Researcher: A tryptophan on a strand, with phenylalanines nearby, marks this site on a Campylobacter WYL domain-containing protein.

The target sequence is MCSAIKNHYILNFTYAEKPRTANPYAFIFRLGVWYVLCDEKGVLKTFTFEKISNLDVLEQTFSPENEKLAQIKENKNHWFSSAPVEAILRLSITATAYLNHKQFFIKQKITKKDEKFAYLSVTAAFEDEILNFAKLYLPYVKIIEPANLQSKFEKILQDYLEKSANATNTDGKIS

The starting minibinder is QSEYEITAKLFKLMQKFMGYMDAREYSNMSPEAREIMEKIQEVGEKFVEFEPEELEEFIKLLEEFLKLLEEQ

Folding the sequences together gives this model.
Amino acid sequence: MCSAIKNHYILNFTYAEKPRTANPYAFIFRLGVWYVLCDEKGVLKTFTFEKISNLDVLEQTFSPENEKLAQIKENKNHWFSSAPVEAILRLSITATAYLNHKQFFIKQKITKKDEKFAYLSVTAAFEDEILNFAKLYLPYVKIIEPANLQSKFEKILQDYLEKSANATNTDGKIS
Amino acid sequence: QSEYEITAKLFKLMQKFMGYMDAREYSNMSPEAREIMEKIQEVGEKFVEFEPEELEEFIKLLEEFLKLLEEQ
Repeated sequence: MCSAIKNHYILNFTYAEKPRTANPYAFIFRLGVWYVLCDEKGVLKTFTFEKISNLDVLEQTFSPENEKLAQIKENKNHWFSSAPVEAILRLSITATAYLNHKQFFIKQKITKKDEKFAYLSVTAAFEDEILNFAKLYLPYVKIIEPANLQSKFEKILQDYLEKSANATNTDGKIS
Repeated sequence: QSEYEITAKLFKLMQKFMGYMDAREYSNMSPEAREIMEKIQEVGEKFVEFEPEELEEFIKLLEEFLKLLEEQ
């Protein structure tokens, strides 16, 4: 779900180490993460609010475009990215019940299904959305494409296990 | 307060709020602060568009949250 921003003041901020000037349209809260939906140079983009720094709200205003307002109202997920992530996820067949009419991604569709697995084609705004989905539904989700994203997911799990093992390894004595 | 001042306040409050969303900060919060934080998140999950009254309520929740943390 998202929340429209009705006061139309321009923002300056730093994001991904680059200065940005953008017109905010809405806040989005999803899966524990806050985003701001902005128009930057004519393109609607979703920015992770936590990754914004040096935020300055200018006294200059913008006139919201009716076409963009309509796009936001039609797209209930409000996931806009100039570089969306395409992925294929393999779900165990029992995990397909967790989808239960929910749309987790900009686009999602079961493209292939057998007795053991369903294959979900998704378009996400950010890699973290896919990673967070896979973490939420452990161990039922594998990232088939892109392979580097599955590697990132496995690294997260390996780091967790190493931290757990290190805590246990100090517990010849309780810490 | 002017419309600009309210908007600038909203974004400033959101930045401060996000600074407290670290798991370590959550564990250190009083039960009262946790309840308000959970209300802030619930509001964000439920609204498609803020009406003026809902935006004002959201700002008040952010202010109450931050005030409680400053008093800790």

What are the comparisons based on?

Modeller: Every structure and effect comes from computational prediction, not measurement. Each candidate is compared with the parent sequence, the best binder so far.

Researcher: Take glutamine in place of binder Phe17, which grazes target Trp34, and arginine in place of Glu51, which grazes target Lys6.

Modeller: Predicted binding is much weaker, with no reliable pose. Losing a ring beside the tryptophan, or putting positive charge near a lysine, could be responsible.

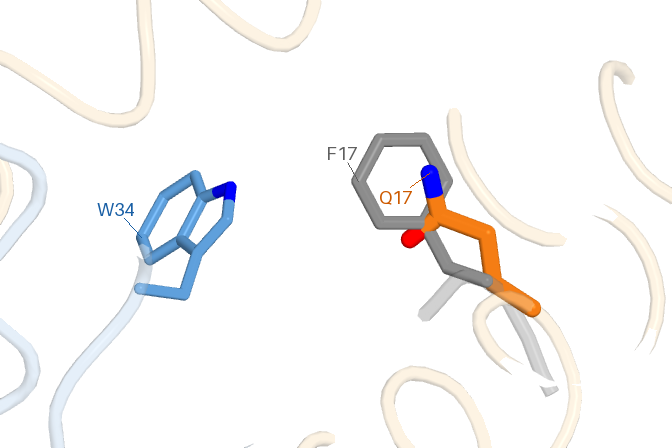
Glutamine in place of Phe17 by target Trp34, with the old side chain gray, the new one orange and target residues blue. In every panel, a dashed line is a polar contact in that particular model; the description keeps to bonds found in a majority of the models.

Researcher: What about glutamate in place of Lys9 and glycine in place of Val48? Neither original keeps a steady target contact.

Modeller: Predicted affinity decreases sharply, and the binder has no convincing placement. Contacts don't explain this, though glycine might loosen the binder's loop.

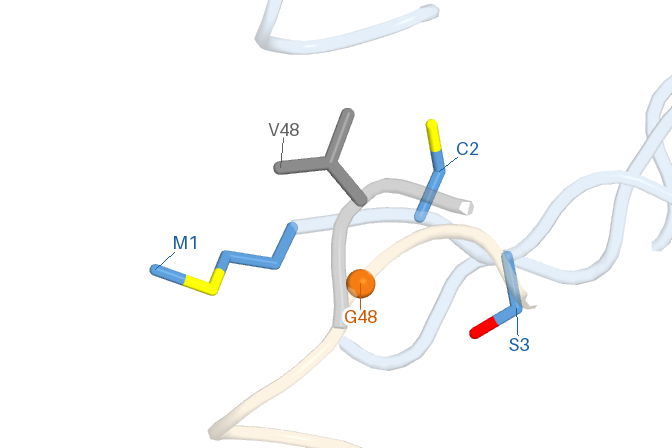
Glycine in place of Val48, with target Met1, Cys2 and Ser3.

Researcher: And methionine in place of Phe11, with tyrosine in place of Phe58? Phe11 nestles among target Leu11, Pro24, Phe27, Phe49, Leu55 and Val57; Phe58 meets target Trp34.

Modeller: This candidate scores far below the parent sequence, and its pose is uncertain. Flexible methionine may fill that hydrophobic pocket poorly, but the tyrosine's hydroxyl could also interfere.

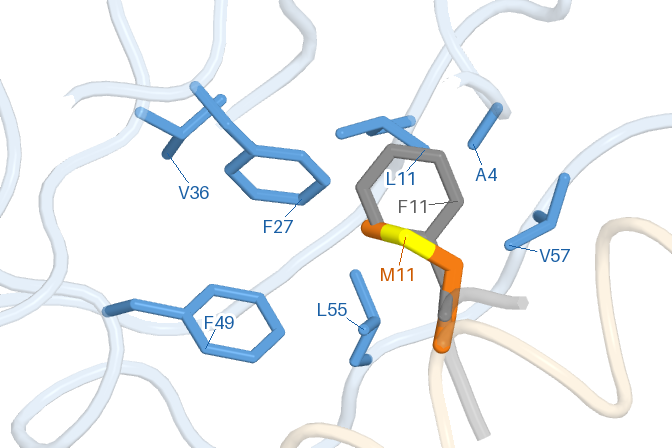
Methionine in place of Phe11, among target Leu11, Phe27, Phe49 and Val57.

Researcher: Methionine in place of Glu3, which touches target Asn7, and arginine in place of Leu10, which rests on target Phe27?

Modeller: The pair is predicted to impair binding severely, leaving no dependable pose. Burying arginine's charge against a hydrophobic patch is a plausible cause.

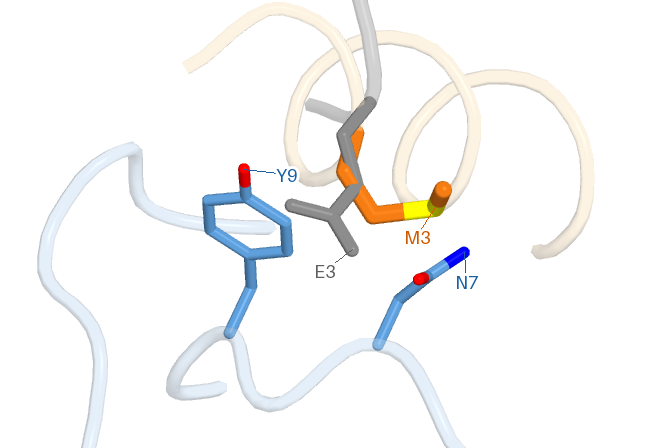
Methionine in place of Glu3, near target Asn7 and Tyr9.

Researcher: Consider serine in place of Met14 and valine in place of Glu45. The methionine contacts target Phe27, Trp34 and Phe49, the glutamate target Phe29.

Modeller: These are expected to reduce affinity greatly, and no pose is trustworthy. Small, polar serine probably leaves a gap among the rings, though valine may contribute.

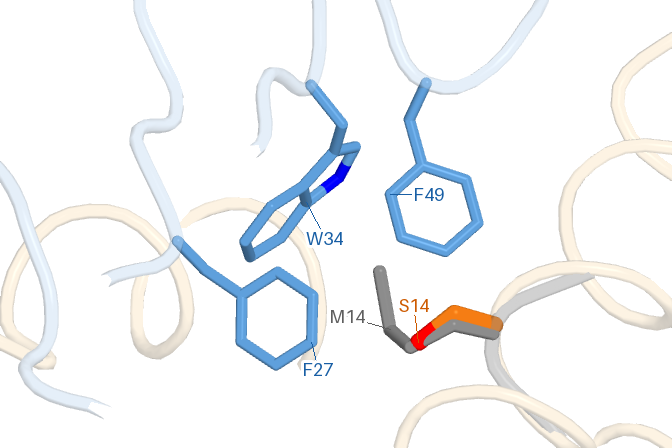
Serine in place of Met14, by target Phe27, Trp34 and Phe49.

Researcher: How about histidine in place of Ala8, which sits against target Val57, and methionine in place of Phe47, which has no lasting target contact?

Modeller: Predicted binding is weaker, and the placement is unreliable. Histidine might crowd the valine, or the binder's loop may need its phenylalanine.

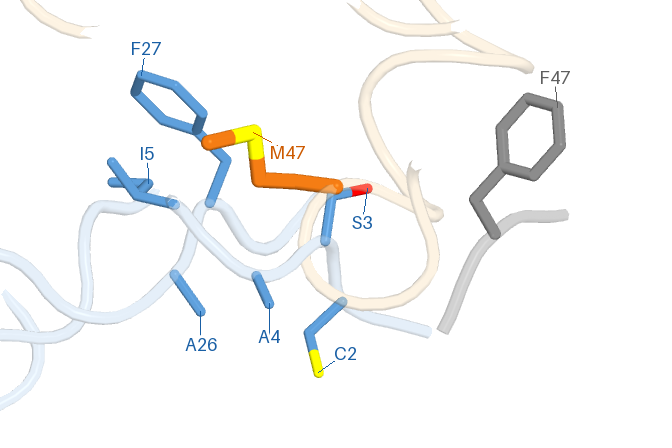
Methionine in place of Phe47, with target Ile5, Ala26 and Phe27.

Researcher: Glutamine in place of Glu45, which lies on target Phe29, and lysine in place of binder Leu55, which brushes target Asn7?

Modeller: Predicted affinity increases, so both swaps enter the parent sequence. Gln45 forms a backbone-to-backbone hydrogen bond with target Phe27, while Lys55 bonds to target Asn7's backbone. Binder Met21 and Gln41 also reach target Trp34. The added hydrogen bonds may help seat the binder.

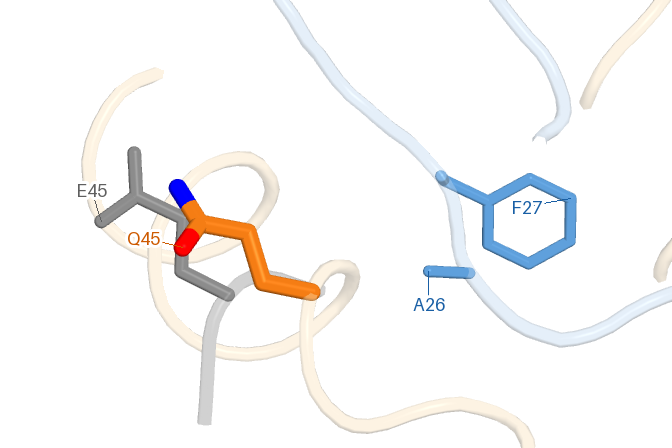
Glutamine in place of Glu45, beside target Ala26 and Phe27.

Researcher: What of glycine in place of both Glu3 and Val48? Glu3 now touches target Lys6 and hydrogen-bonds to Asn7. Val48 makes backbone hydrogen bonds with target His8 and Tyr25, and contacts Phe62 and Pro64.

Modeller: The candidate scores far below the parent sequence, without a credible pose. Both candidates with Gly48 fare badly, suggesting that this loop needs valine's bulk or stiffness, although neither isolates the swap.

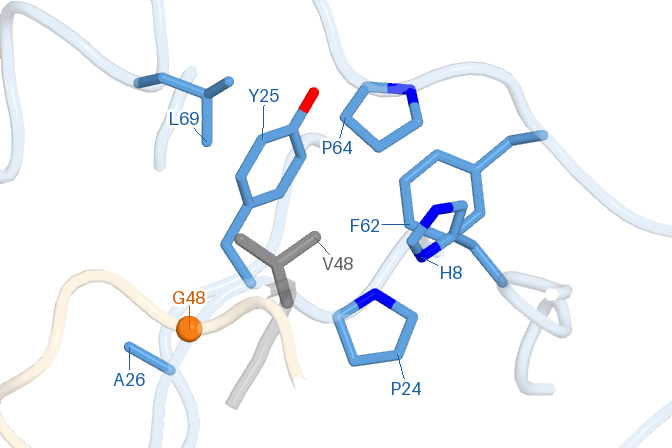
Glycine in place of Val48, near target His8, Tyr25, Phe62 and Pro64.

Researcher: Take histidine in place of Tyr4 and isoleucine in place of Arg24. Tyr4 lies against target Tyr9, Val57, Leu58 and Glu59, hydrogen-bonding to Tyr9 and Val57's backbone. Arg24 has no stable target contact.

Modeller: Together they are predicted to improve binding, and both carry forward. His4 keeps those hydrogen bonds and adds one to target Leu58's backbone, so a smaller polar ring may suit this edge. Ile24 makes no steady contact. Elsewhere, binder Gln45 exchanges its bond with target Phe27 for one with His78, and binder Glu49 loses its salt bridge to target Lys73.

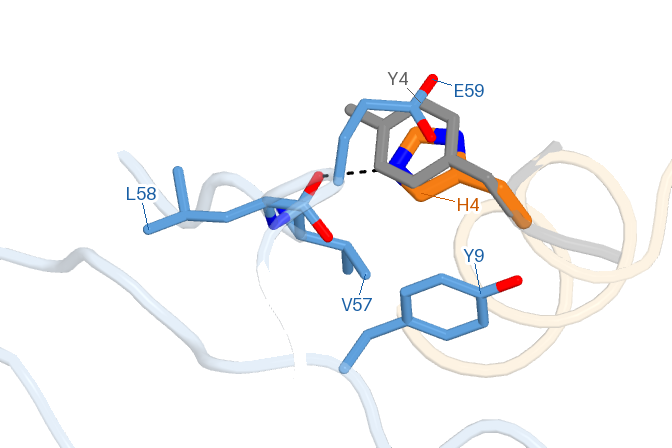
Histidine in place of Tyr4, with target Tyr9, Val57, Leu58 and Glu59.

Researcher: And isoleucine in place of Met18, with phenylalanine in place of Met37? Met18 touches target Trp34 and Phe49; Met37 touches target Phe29 and Trp34.

Modeller: Predicted binding is stronger, and the parent sequence takes both. Ile18 retains the aromatic contacts and adds target Glu50, while Phe37 has no consistent target partner. Branched isoleucine may fit more snugly, but the pose shifts too, bringing binder Glu3 and Ile6 onto target Ile5, so the cause is unclear.

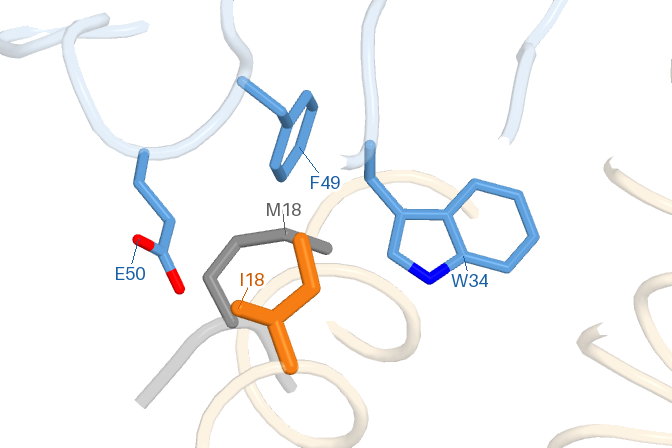
Isoleucine in place of Met18, by target Trp34, Phe49 and Glu50.

Researcher: Leucine in place of Phe58, now against target Phe27 and Trp34, and aspartate in place of Lys60, which lacks a steady target contact?

Modeller: Predicted affinity decreases steeply. The binder shifts, and Leu58 keeps target Phe27 but loses Trp34; Asp60 finds no lasting partner. Leucine may be too small to span both rings, though the charge reversal could matter too.

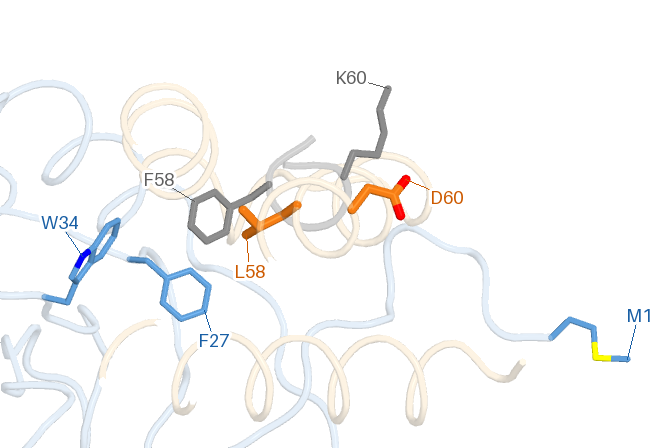
Leucine in place of Phe58 and aspartate in place of Lys60, with target Phe27 and Trp34.

Researcher: What about lysine in place of Ala8, still on target Val57, and leucine in place of Pro52, which touches target Ile5?

Modeller: Predicted binding is essentially unchanged, so the parent sequence stays. Lys8 keeps the valine contact, showing that a longer side chain can fit, while Leu52 loses Ile5. As the pose moves, new contacts with target Leu55, Leu58 and Phe29 may offset the losses around Ile5.

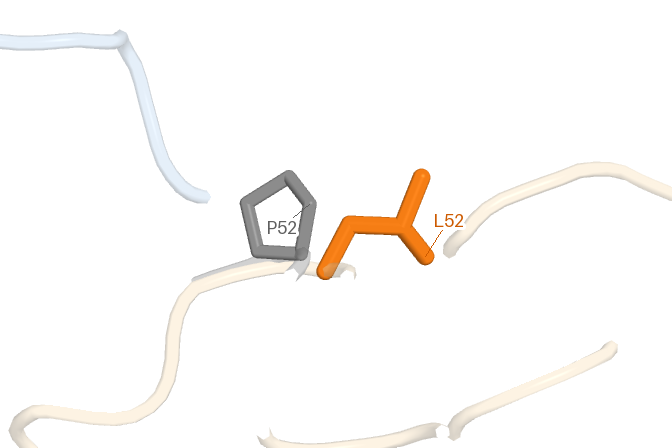
Leucine in place of Pro52, with no target residue close enough to draw.

Researcher: Consider glycine in place of both Glu3 and Glu49. Glu3 touches target Ala4, Ile5 and Tyr9 and hydrogen-bonds to Lys6 and Asn7. Glu49 contacts target Ile72 and forms a salt bridge with Lys76.

Modeller: The pair is expected to enhance affinity and joins the parent sequence. Both glycines merely skim the target, but binder Gly44 gains a backbone hydrogen bond to target Arg30, and binder Phe47 meets target Ala26 and Lys73. Perhaps the loop settles more easily. Gly3 is tolerated here, which points further toward Gly48 as the earlier problem.

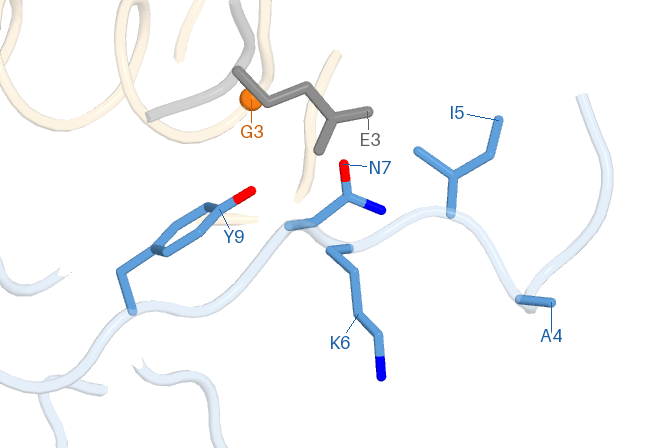
Glycine in place of Glu3, near target Ile5, Lys6, Asn7 and Tyr9.

Researcher: Methionine in place of Leu10, on target Phe27, and alanine in place of Lys46, which grazes target Ile28 and Arg30?

Modeller: This scores below the parent sequence. Met10 still meets target Phe27, and Ala46 only brushes target Lys76. The recent Gly44 and Phe47 contacts disappear as others form, so a rearranged loop may be the cost.

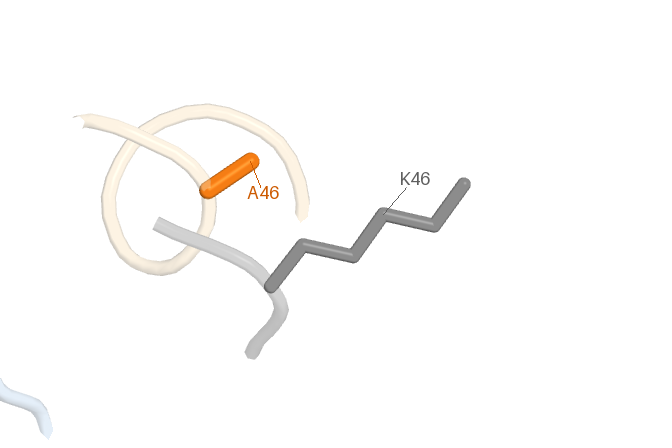
Alanine in place of Lys46, with no target residue near enough to show.

Researcher: And serine in place of Thr7, which touches target Tyr9 and Val57, with aspartate in place of Glu51, which hydrogen-bonds to target His8?

Modeller: Predicted binding is far weaker. Ser7 loses target Val57, Asp51 loses His8, and binder Gly44 and Gln45 give up backbone hydrogen bonds in the target's Phe29–Arg30 stretch. Each new side chain is a carbon smaller and may simply fall short.

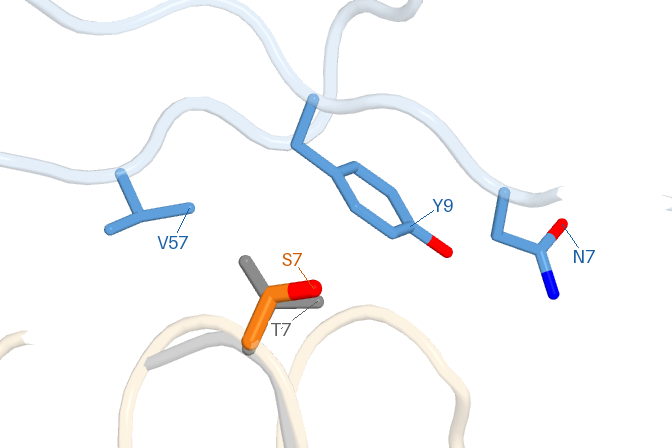
Serine in place of Thr7, by target Asn7, Tyr9 and Val57.

Researcher: Which design comes out best overall?

Modeller: The one carrying Gly3, His4, Ile18, Ile24, Phe37, Gln45, Gly49 and Lys55. It scores far above the start, with a confidently predicted interface.

Its sequence is QSGHEITAKLFKLMQKFIGYMDAIEYSNMSPEAREIFEKIQEVGQKFVGFEPEEKEEFIKLLEEFLKLLEEQ

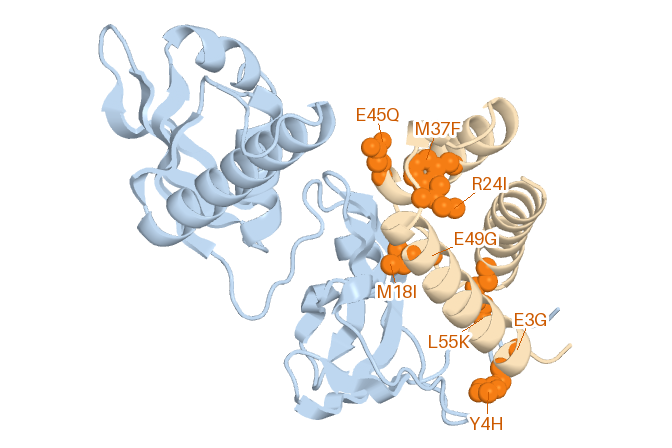
The final complex, with the target pale blue, the binder pale orange and side chains that differ from the start as orange spheres.

Researcher: What does this target want from a binder?

Modeller: The predictions favor a hydrophobic face over target Phe27, Trp34 and Phe49: binder Phe11 in the pocket, aliphatic Leu10, Met14 and Ile18 alongside, and aromatic Phe17 and Phe58 against the tryptophan. Around it, they favor a polar ring at binder position 4 and threonine at 7 near target Tyr9 and Val57, with Glu51 and Lys55 long enough to hydrogen-bond to target His8 and Asn7. Binder Gly44, Gln45 and Val48 supply backbone hydrogen bonds along the target's Phe27–Arg30 strand.

They argue against charged or small polar residues in the hydrophobic face, glycine at 48, and shortening side chains that reach the target at 7, 51 or 58. Since every swap comes paired with another, each single-position preference remains an inference.